The target is methylated-DNA--protein-cysteine methyltransferase.

Target sequence: MDGKNKNRATPPKRSAKRNTKRVASAITHYTFLECLVGRLMLAGGDGVLMLINFPTGSQALTPETSWSRDDTMFAEAACQLREYFAGDRTEFTMPLEMDGTDFQKDVWVALRDVPFGATVSYGELARRVGRPNASRAVGAANHANPLPIVIPCHRVIGADRSLTGFGGGLETKQKLLAFENPMGFAPDAQQDLFADA

Starting minibinder sequence: MSDEERLREYKEILRRWAERDPIVRAVFKNLERQLEASGGRPELADEFGRRALYSFILFGLPPEGFEELARVFFAPR

Modelled complex:
């Protein structure tokens, strides 16, 4: 019997005598990945993904000058993202680190349970994290997600199915939703992309 | 053109373009996944075609493929 072990948060080698508070790891390396929503930046350190950034939207970034490009460090994450955009993967298992408050992490963990091709409302997500009266705070946490796509913040929409609050821009959110569920997402038959036949 | 014929033609068009364009390939896989989840019924042909056309616009896919799909979509019944 060999271990089909899973990775967990990075404990073990040194005997840290007490749990030190986790200080956010510094991002040290980055790479890019071309896909249907453009050129994503992947960033982090020691093979652990900490940031995905879209090329558009209010949160678009260039790499910091202190970061080093390394096109191999995030090979597993890049492979899984390529498989996702190829239609061959619907779930992610790459090593990653979520840096945020305990409340933000609770929201991001709950987001990972929203399946490919499904959506939830902000209110439903608030109920799932045990805070049914905190839909606005949940929305803020959703917007603050440093790892979009992998933590699927695009799958959260308004109760009226409106597309609000997405750091990569509304077009990117529309593309991800339509990519995942092209038959279930699109507007009704009266939206006339083809009024003139 | 019947619903069965339309659906067959859409899939054939998408299959040919998927050989050339990896984004078309991914879109087609997801369209097929959703069609099969809905029972694969021929009466879904209009919805399938509409979604294929929308995907070509949204993702900026080859306009020649859009035109091929549109000819099937707007063909007389």
């Amino acid at each position: 019997m060999d271990g089909k072990n899973k990775n967990r948060a990075t404990p073990p080698k040194r005997s840290a005598k007490r749990n030190t508070k986790r200080v956010a790891s510094a991002i040290t390396h980055y790479t890019f990945l071309e896909c249907l929503v453009g050129r994503l930046m992947l960033a982090g350190g020691d093979g652990v993904l900490m940031l995905i950034n879209f090329p558009t939207g209010s949160q678009a970034l260039t790499p910091e000058t202190s970061w080093s490009r390394d096109d191999t460090m995030f090979a597993e994450a890049a492979c899984q993202l390529r498989e996702y955009f190829a239609g061959d993967r619907t779930e992610f298992t790459m090593p990653l680190e979520m840096d945020g408050t305990d409340f933000q992490k609770d929201v991001w963990v709950a987001l990972r349970d929203v399946p490919f091709g499904a959506t939830v409302s902000y209110g439903e997500l608030a109920r799932r994290v045990g805070r049914p009266n905190a839909s606005r705070a949940v929305g803020a946490a959703n917007h603050a997600n440093p790892l979009p796509i992998v933590i699927p913040c695009h799958r959260v929409i308004g109760a009226d199915r409106s597309l609000t609050g997405f750091g990569g821009g509304l077009e990117t959110k529309q593309k991800l939703l339509a990519f995942e569920n092209p038959m279930g997402f699109a507007p009704d038959a009266q939206q006339d992309l083809f009024a003139d036949a | 053109m019947s619903d069965e014929e339309r659906l067959r033609e859409y899939k054939e068009i998408l299959r040919r373009w998927a050989e050339r364009d990896p984004i078309v390939r991914a879109v087609f896989k997801n369209l097929e996944r959703q069609l099969e989840a809905s029972g694969g019924r021929p009466e879904l042909a209009d919805e399938f075609g509409r979604r294929a056309l929308y995907s070509f616009i949204l993702f900026g896919l080859p306009p020649e493929g859009f035109e091929e799909l549109a000819r099937v979509f707007f063909a007389p019944r």

Every verdict on binding here, like every structure, comes from computation rather than measurement.

Does the binder mutation F59D undermine what the starting design does well against the target?

Prediction: Yes, it undermines it. In binder helix 3, F59 rests against target L36, K175 and F179, whereas the aspartate variant cannot be placed reliably. A short, charged side chain probably suits this largely greasy patch poorly. The starting design remains the incumbent, the best design so far.

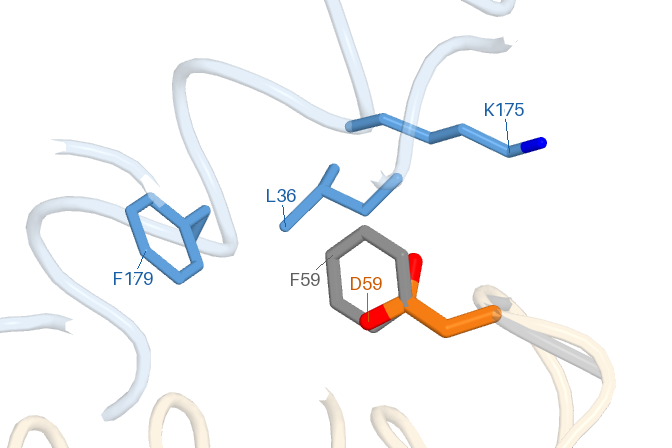
F59D laid onto the earlier pose, with the old side chain gray, the new one orange, and target L36, K175 and F179 blue. Here and below, any dashes link polar atoms that lie close in one sampled model; the text counts only contacts that most of the models share.

Relative to the incumbent, would R51K be expected to raise or lower binding?

Prediction: Raise it, most likely by a lot. Both helix 3 side chains touch target P182 and M183, but lysine trades arginine's A186 contact and hydrogen bond to the P182 backbone for a hydrogen bond to N181. Elsewhere, a few contacts shift, and binder R25 gains a salt bridge with target D88 and a hydrogen bond to the A86 backbone. The benefit may therefore be spread across the interface. R51K is carried forward.

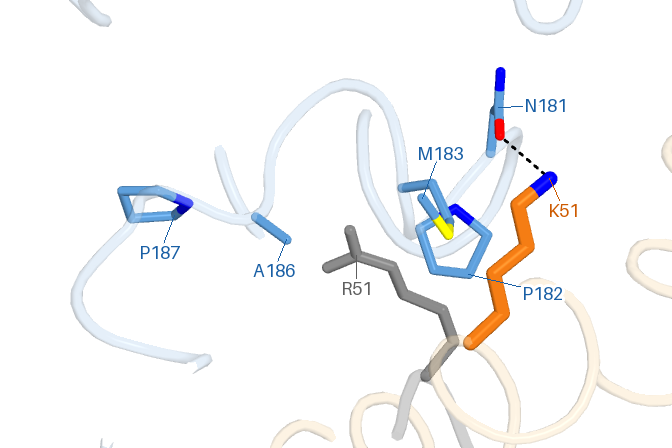
R51K beside target N181, P182, M183 and A186.

Is the K29Y variant better, worse or a tie?

Prediction: Far worse. In binder helix 2, K29 lies against target G87 and forms a salt bridge with D88. Bulky, neutral tyrosine cannot supply that charge pairing, which may be why the variant has no dependable docking position.

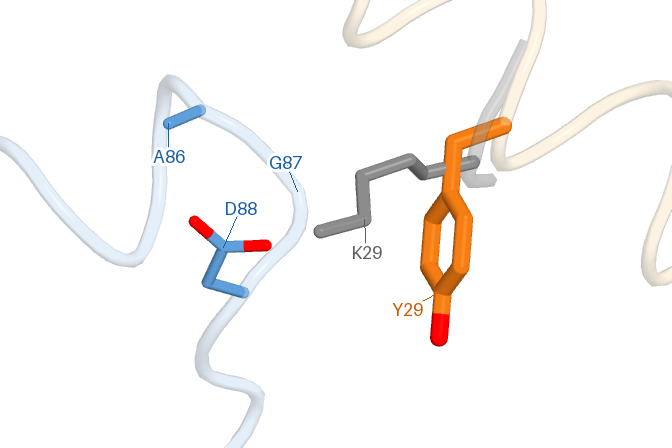
K29Y beside target A86, G87 and D88.

Does K51E undercut the incumbent's strengths?

Prediction: Yes, severely. Glutamate still touches target P182 and M183 but loses the hydrogen bond to N181. Binder R25 also lets go of target A86 and D88, and binder Y54 loses its hydrogen bond to target Q174. Reversing the charge seems to disturb polar contacts well beyond the mutated site.

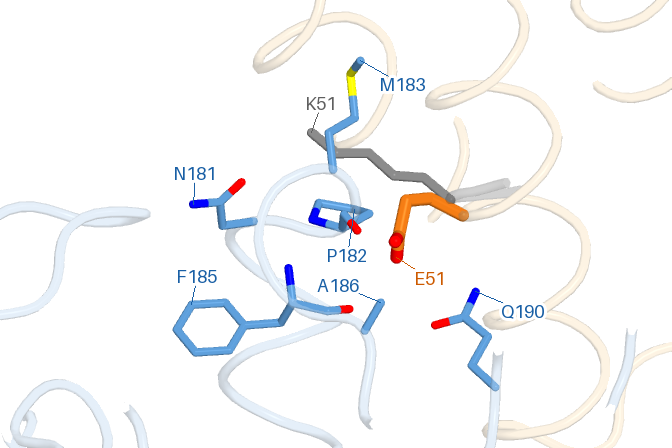
K51E with target N181, P182 and M183 nearby.

Would R33G be expected to strengthen or weaken binding?

Prediction: Weaken it, most likely sharply. From binder helix 2, R33 hydrogen-bonds to the backbone of target G87 and leans on T90 and F116. With glycine, no reliable arrangement emerges. Removing the side chain forfeits that reach and may also loosen the helix.

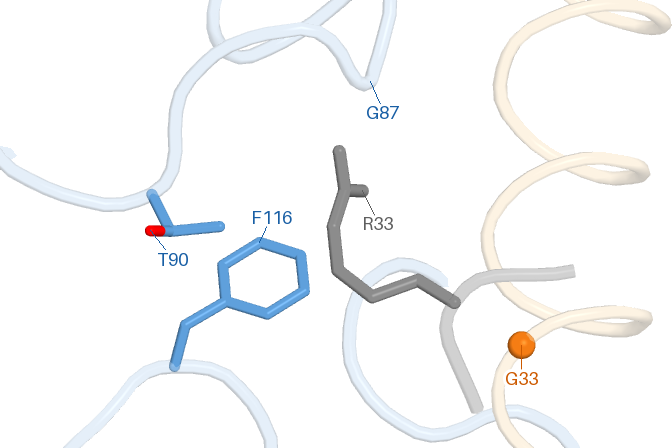
R33G beside target G87, T90 and F116.

Which tag fits R50E: better, worse or tie?

Prediction: Worse. R50, in binder helix 3, touches target F194, whereas glutamate sits near the similarly charged target D188, suggesting repulsion. Binder K51 also loses its hydrogen bond to target N181.

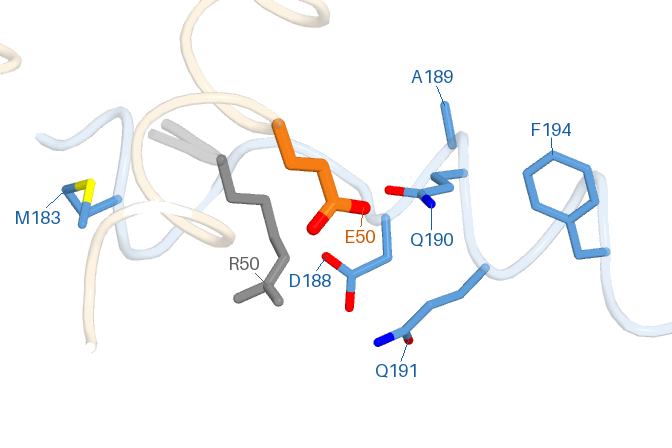
R50E near target D188, Q190, Q191 and F194.

Do R50M and F74A together undermine what the incumbent does well?

Prediction: No, the variant roughly keeps pace. Binder R50 gives up target F194, and F74, in helix 4, gives up F194 and A197; neither replacement holds a lasting contact. Binder R25 loses its polar links too. The contacts with the target's tail appear dispensable, though the mutations could offset each other. The incumbent stays.

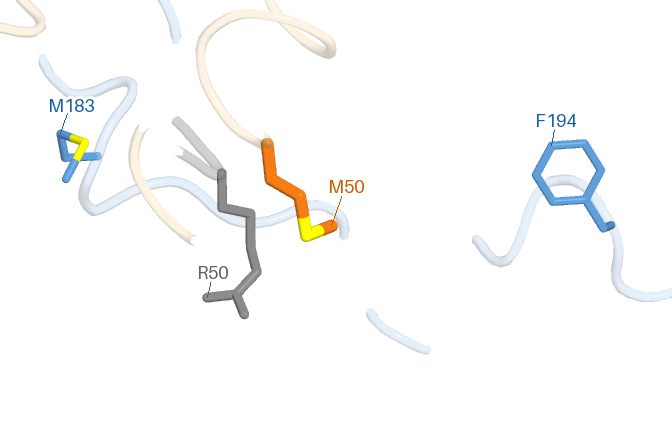
R50M with target M183 and F194.

Should E47R with F74Y raise or lower predicted binding?

Prediction: Lower it, most likely by a wide margin. In binder helix 3, R47 reaches target M183, where E47 had no stable partner. Binder Y74 keeps target F194 and hydrogen-bonds to its backbone, but loses A197. Meanwhile, binder R33 slips off target T90 and F116, and binder K51 loses its bond to target N181. These losses may outweigh the gains, but neither mutation can be blamed alone.

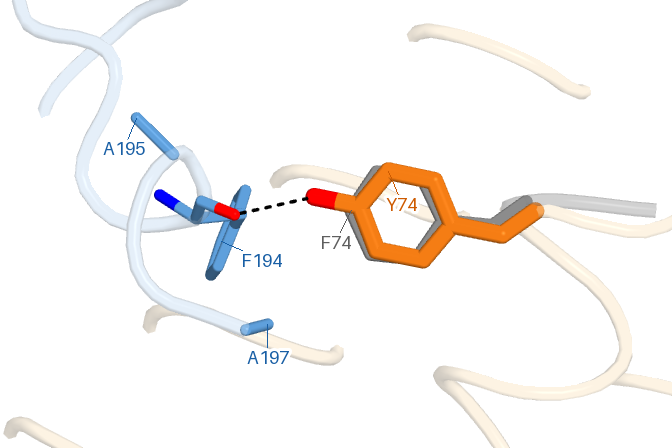
F74Y near target F194, A195 and A197, with the old binder laid onto the new pose.

Is S38L with F74R better, worse or a tie?

Prediction: Far better. In binder helix 2, S38 has no lasting contact, but leucine settles against target M183, as binder Q34 and F48 now do too. Binder R74 only grazes target F194 and leaves A197, and binder K51 loses its bond to target N181. Enclosing the nonpolar methionine plausibly helps, although this step does not separate the mutations. Both are carried forward.

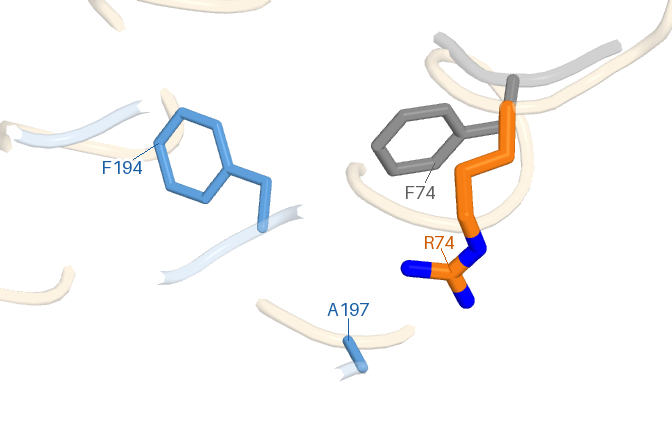
F74R beside target F194 and A197.

Does L58R erode the new incumbent's advantage?

Prediction: Yes, greatly. L58, in binder helix 3, lies along target K175. Arginine keeps that contact and hydrogen-bonds to target Q174, while binder Y54 loses its own bond to Q174. The variant thus exchanges hydrogen bonds while placing positive charge beside a lysine, probably a poor trade.

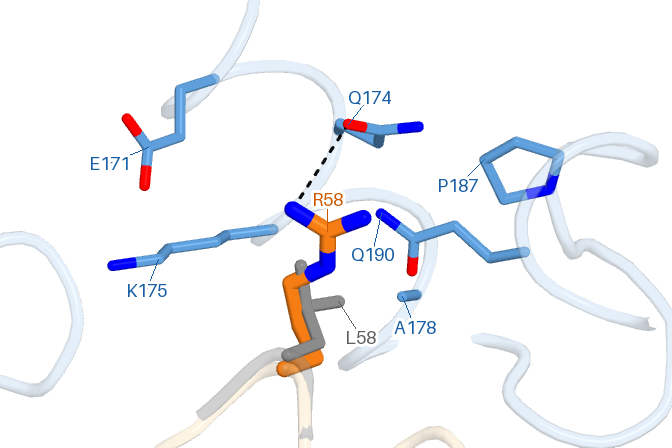
L58R near target E171, Q174, K175 and A178.

Would D46E be expected to raise or lower binding?

Prediction: Neither; binding likely stays about the same. Neither acid holds on to the target from this helix 3 position, and the charge is preserved. Binder Y54 loses contact with target Q190 at little apparent cost. The mutation is not kept.

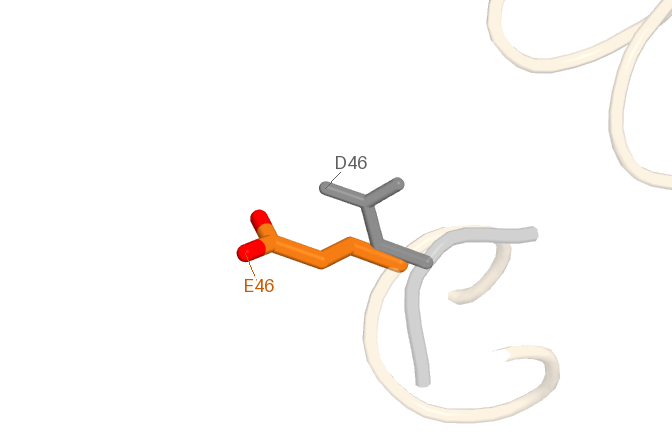
D46E, with no target residue close enough to draw.

How does N30Q rate: better, worse or tie?

Prediction: Worse. Both amides fit against target F116, F179 and P182 from binder helix 2, but only asparagine hydrogen-bonds to the F179 backbone. Glutamine's extra carbon probably puts its amide out of position. Binder R25 also loses its links to target A86 and D88, although binder K29 picks up a bond to the A86 backbone.

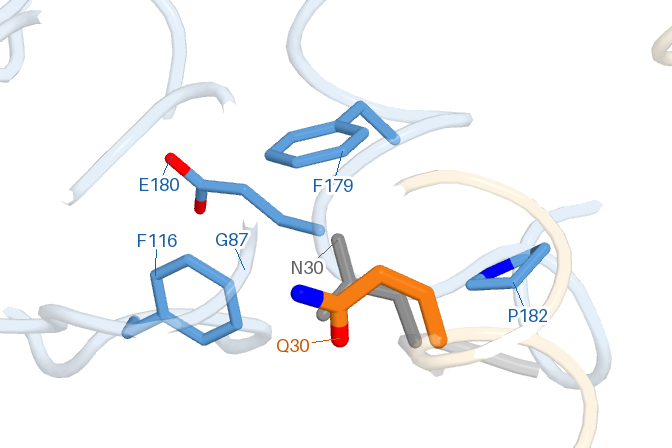
N30Q among target F116, F179 and P182.

Does pairing E47R with I57T undermine the incumbent?

Prediction: No, it holds about level. Binder R47 keeps the contact that E47 now makes with target M183 and adds a hydrogen bond to its backbone. Also in helix 3, binder I57 rests on target L193 and F194, whereas the smaller threonine only brushes L193. Gain and loss may cancel, or both may matter little. Neither mutation is kept.

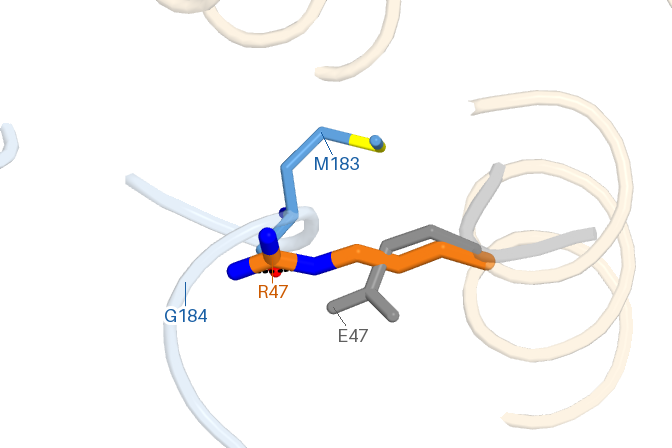
E47R beside target M183 and G184.

Relative to the incumbent, does L44F raise or lower modelled binding?

Prediction: Lower it, most likely a great deal. Neither side chain makes a persistent target contact from binder helix 3, so the contacts do not explain this result.

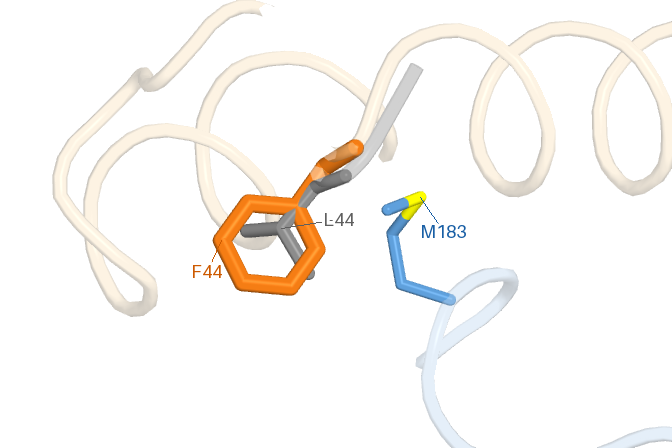
L44F with target M183.

Better, worse or tie: which describes R25K with R50M?

Prediction: Worse. In binder helix 2, lysine loses R25's salt bridge with target D88 and hydrogen bond to the A86 backbone. Binder M50 retains target F194 but loses Q191. Lysine may lack the reach of arginine's forked tip, though either mutation could account for the decline.

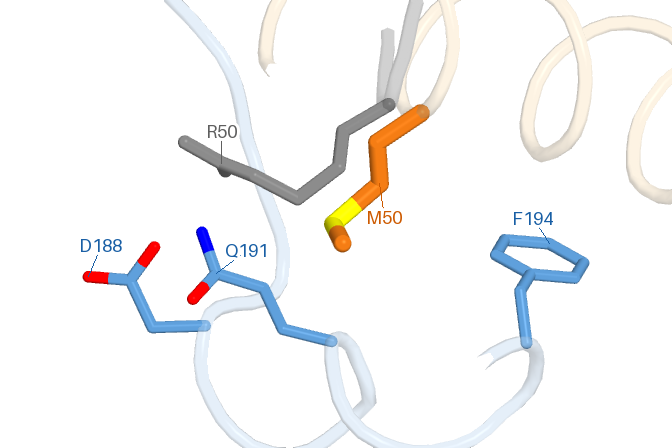
R50M near target D188, Q191 and F194.

Does K29S undo what the incumbent does well?

Prediction: Yes, to a large degree. Serine hardly reaches target G87 and cannot form lysine's salt bridge with D88. Binder L38 also parts from target M183. Since both large tyrosine and small serine fare poorly here, a long, positively charged side chain seems to be what counts.

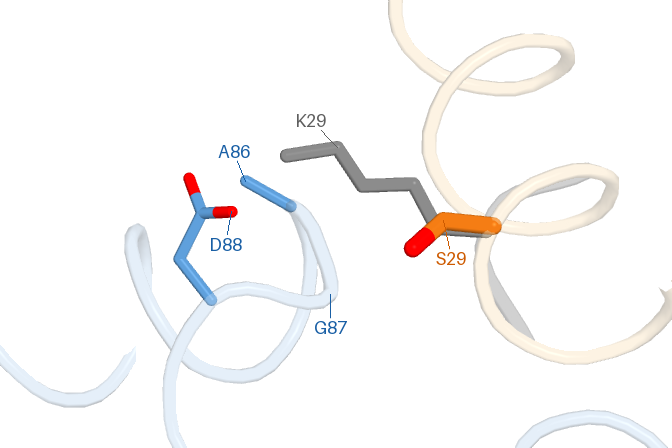
K29S beside target A86, G87 and D88.

Would Q34S be expected to raise or lower binding?

Prediction: Raise it, most likely. In binder helix 2, serine keeps glutamine's contacts with target N181 and M183, while its hydrogen bond goes to the backbone of M183 instead of E180. Binder L35 now meets target M183 as well, although binder R25 loses its bond to target A86. The shorter side chain may let the methionine's loop nestle closer. Q34S is carried forward.

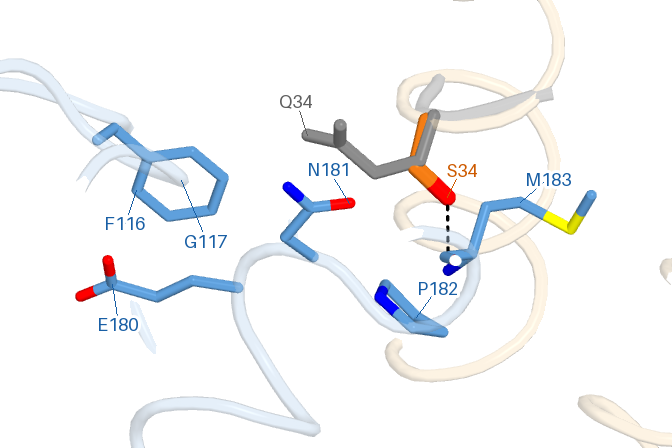
Q34S beside target E180, N181, P182 and M183.

Is E47D with K51V better, worse or a tie?

Prediction: A tie. Binder V51 touches target P182, M183 and A186 just as lysine does, suggesting that nonpolar contact matters more than positive charge here. The shorter binder D47 only skims target M183 and Q190, while binder L31 gains contact with M183 and binder R50 with target Q190 and L193. The incumbent stays.

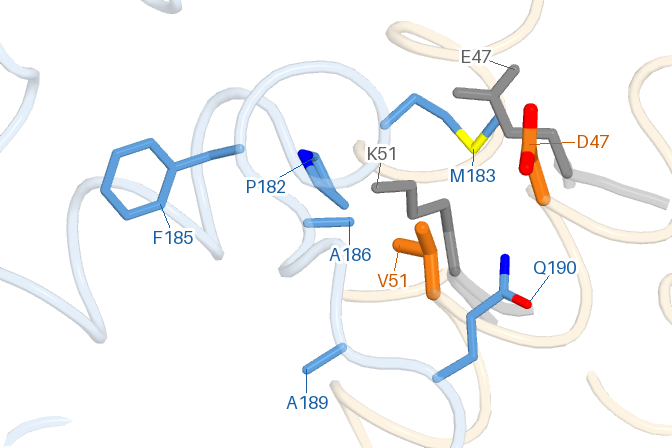
K51V and E47D near target P182, M183, A186 and Q190.

The best design overall carries Q34S, S38L, R51K and F74R, and is predicted to bind far better than the start, with a confidently modelled interface.

Final sequence: MSDEERLREYKEILRRWAERDPIVRAVFKNLERSLEALGGRPELADEFGRKALYSFILFGLPPEGFEELARVFRAPR

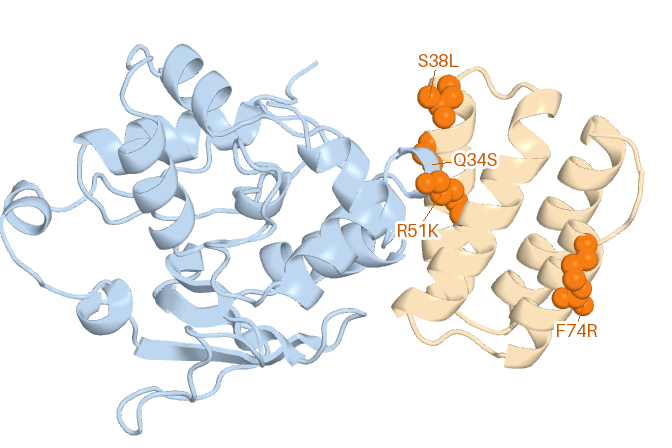
The final complex, with the target pale blue, the binder pale orange and side chains that differ from the start as orange spheres.

The predictions favor a binder that engages this target through helices 2 and 3. On helix 2, they favor long, basic side chains at binder K29 and R33, which meet target D88 and the G87 backbone; binder R25 may help too. Short hydrogen-bonding side chains suit binder N30 and S34, which reach the backbones of target F179 and M183. Glutamine does less well at both.

Nonpolar surface appears to supply much of the rest. Binder L35, L38 and F48 gather around target M183, binder L31 and K51 meet target P182, and binder L58 and F59 cover the patch formed by target L36, K175 and F179. At binder position 51, lysine outranks arginine, and valine is tolerated alongside E47D. An aromatic ring at binder position 74 seems unnecessary.

The predictions argue against acids at binder positions 50, 51 and 59, arginine at 58, glycine at 33, loss of the charge at 29 and, for reasons the contacts do not reveal, phenylalanine at 44.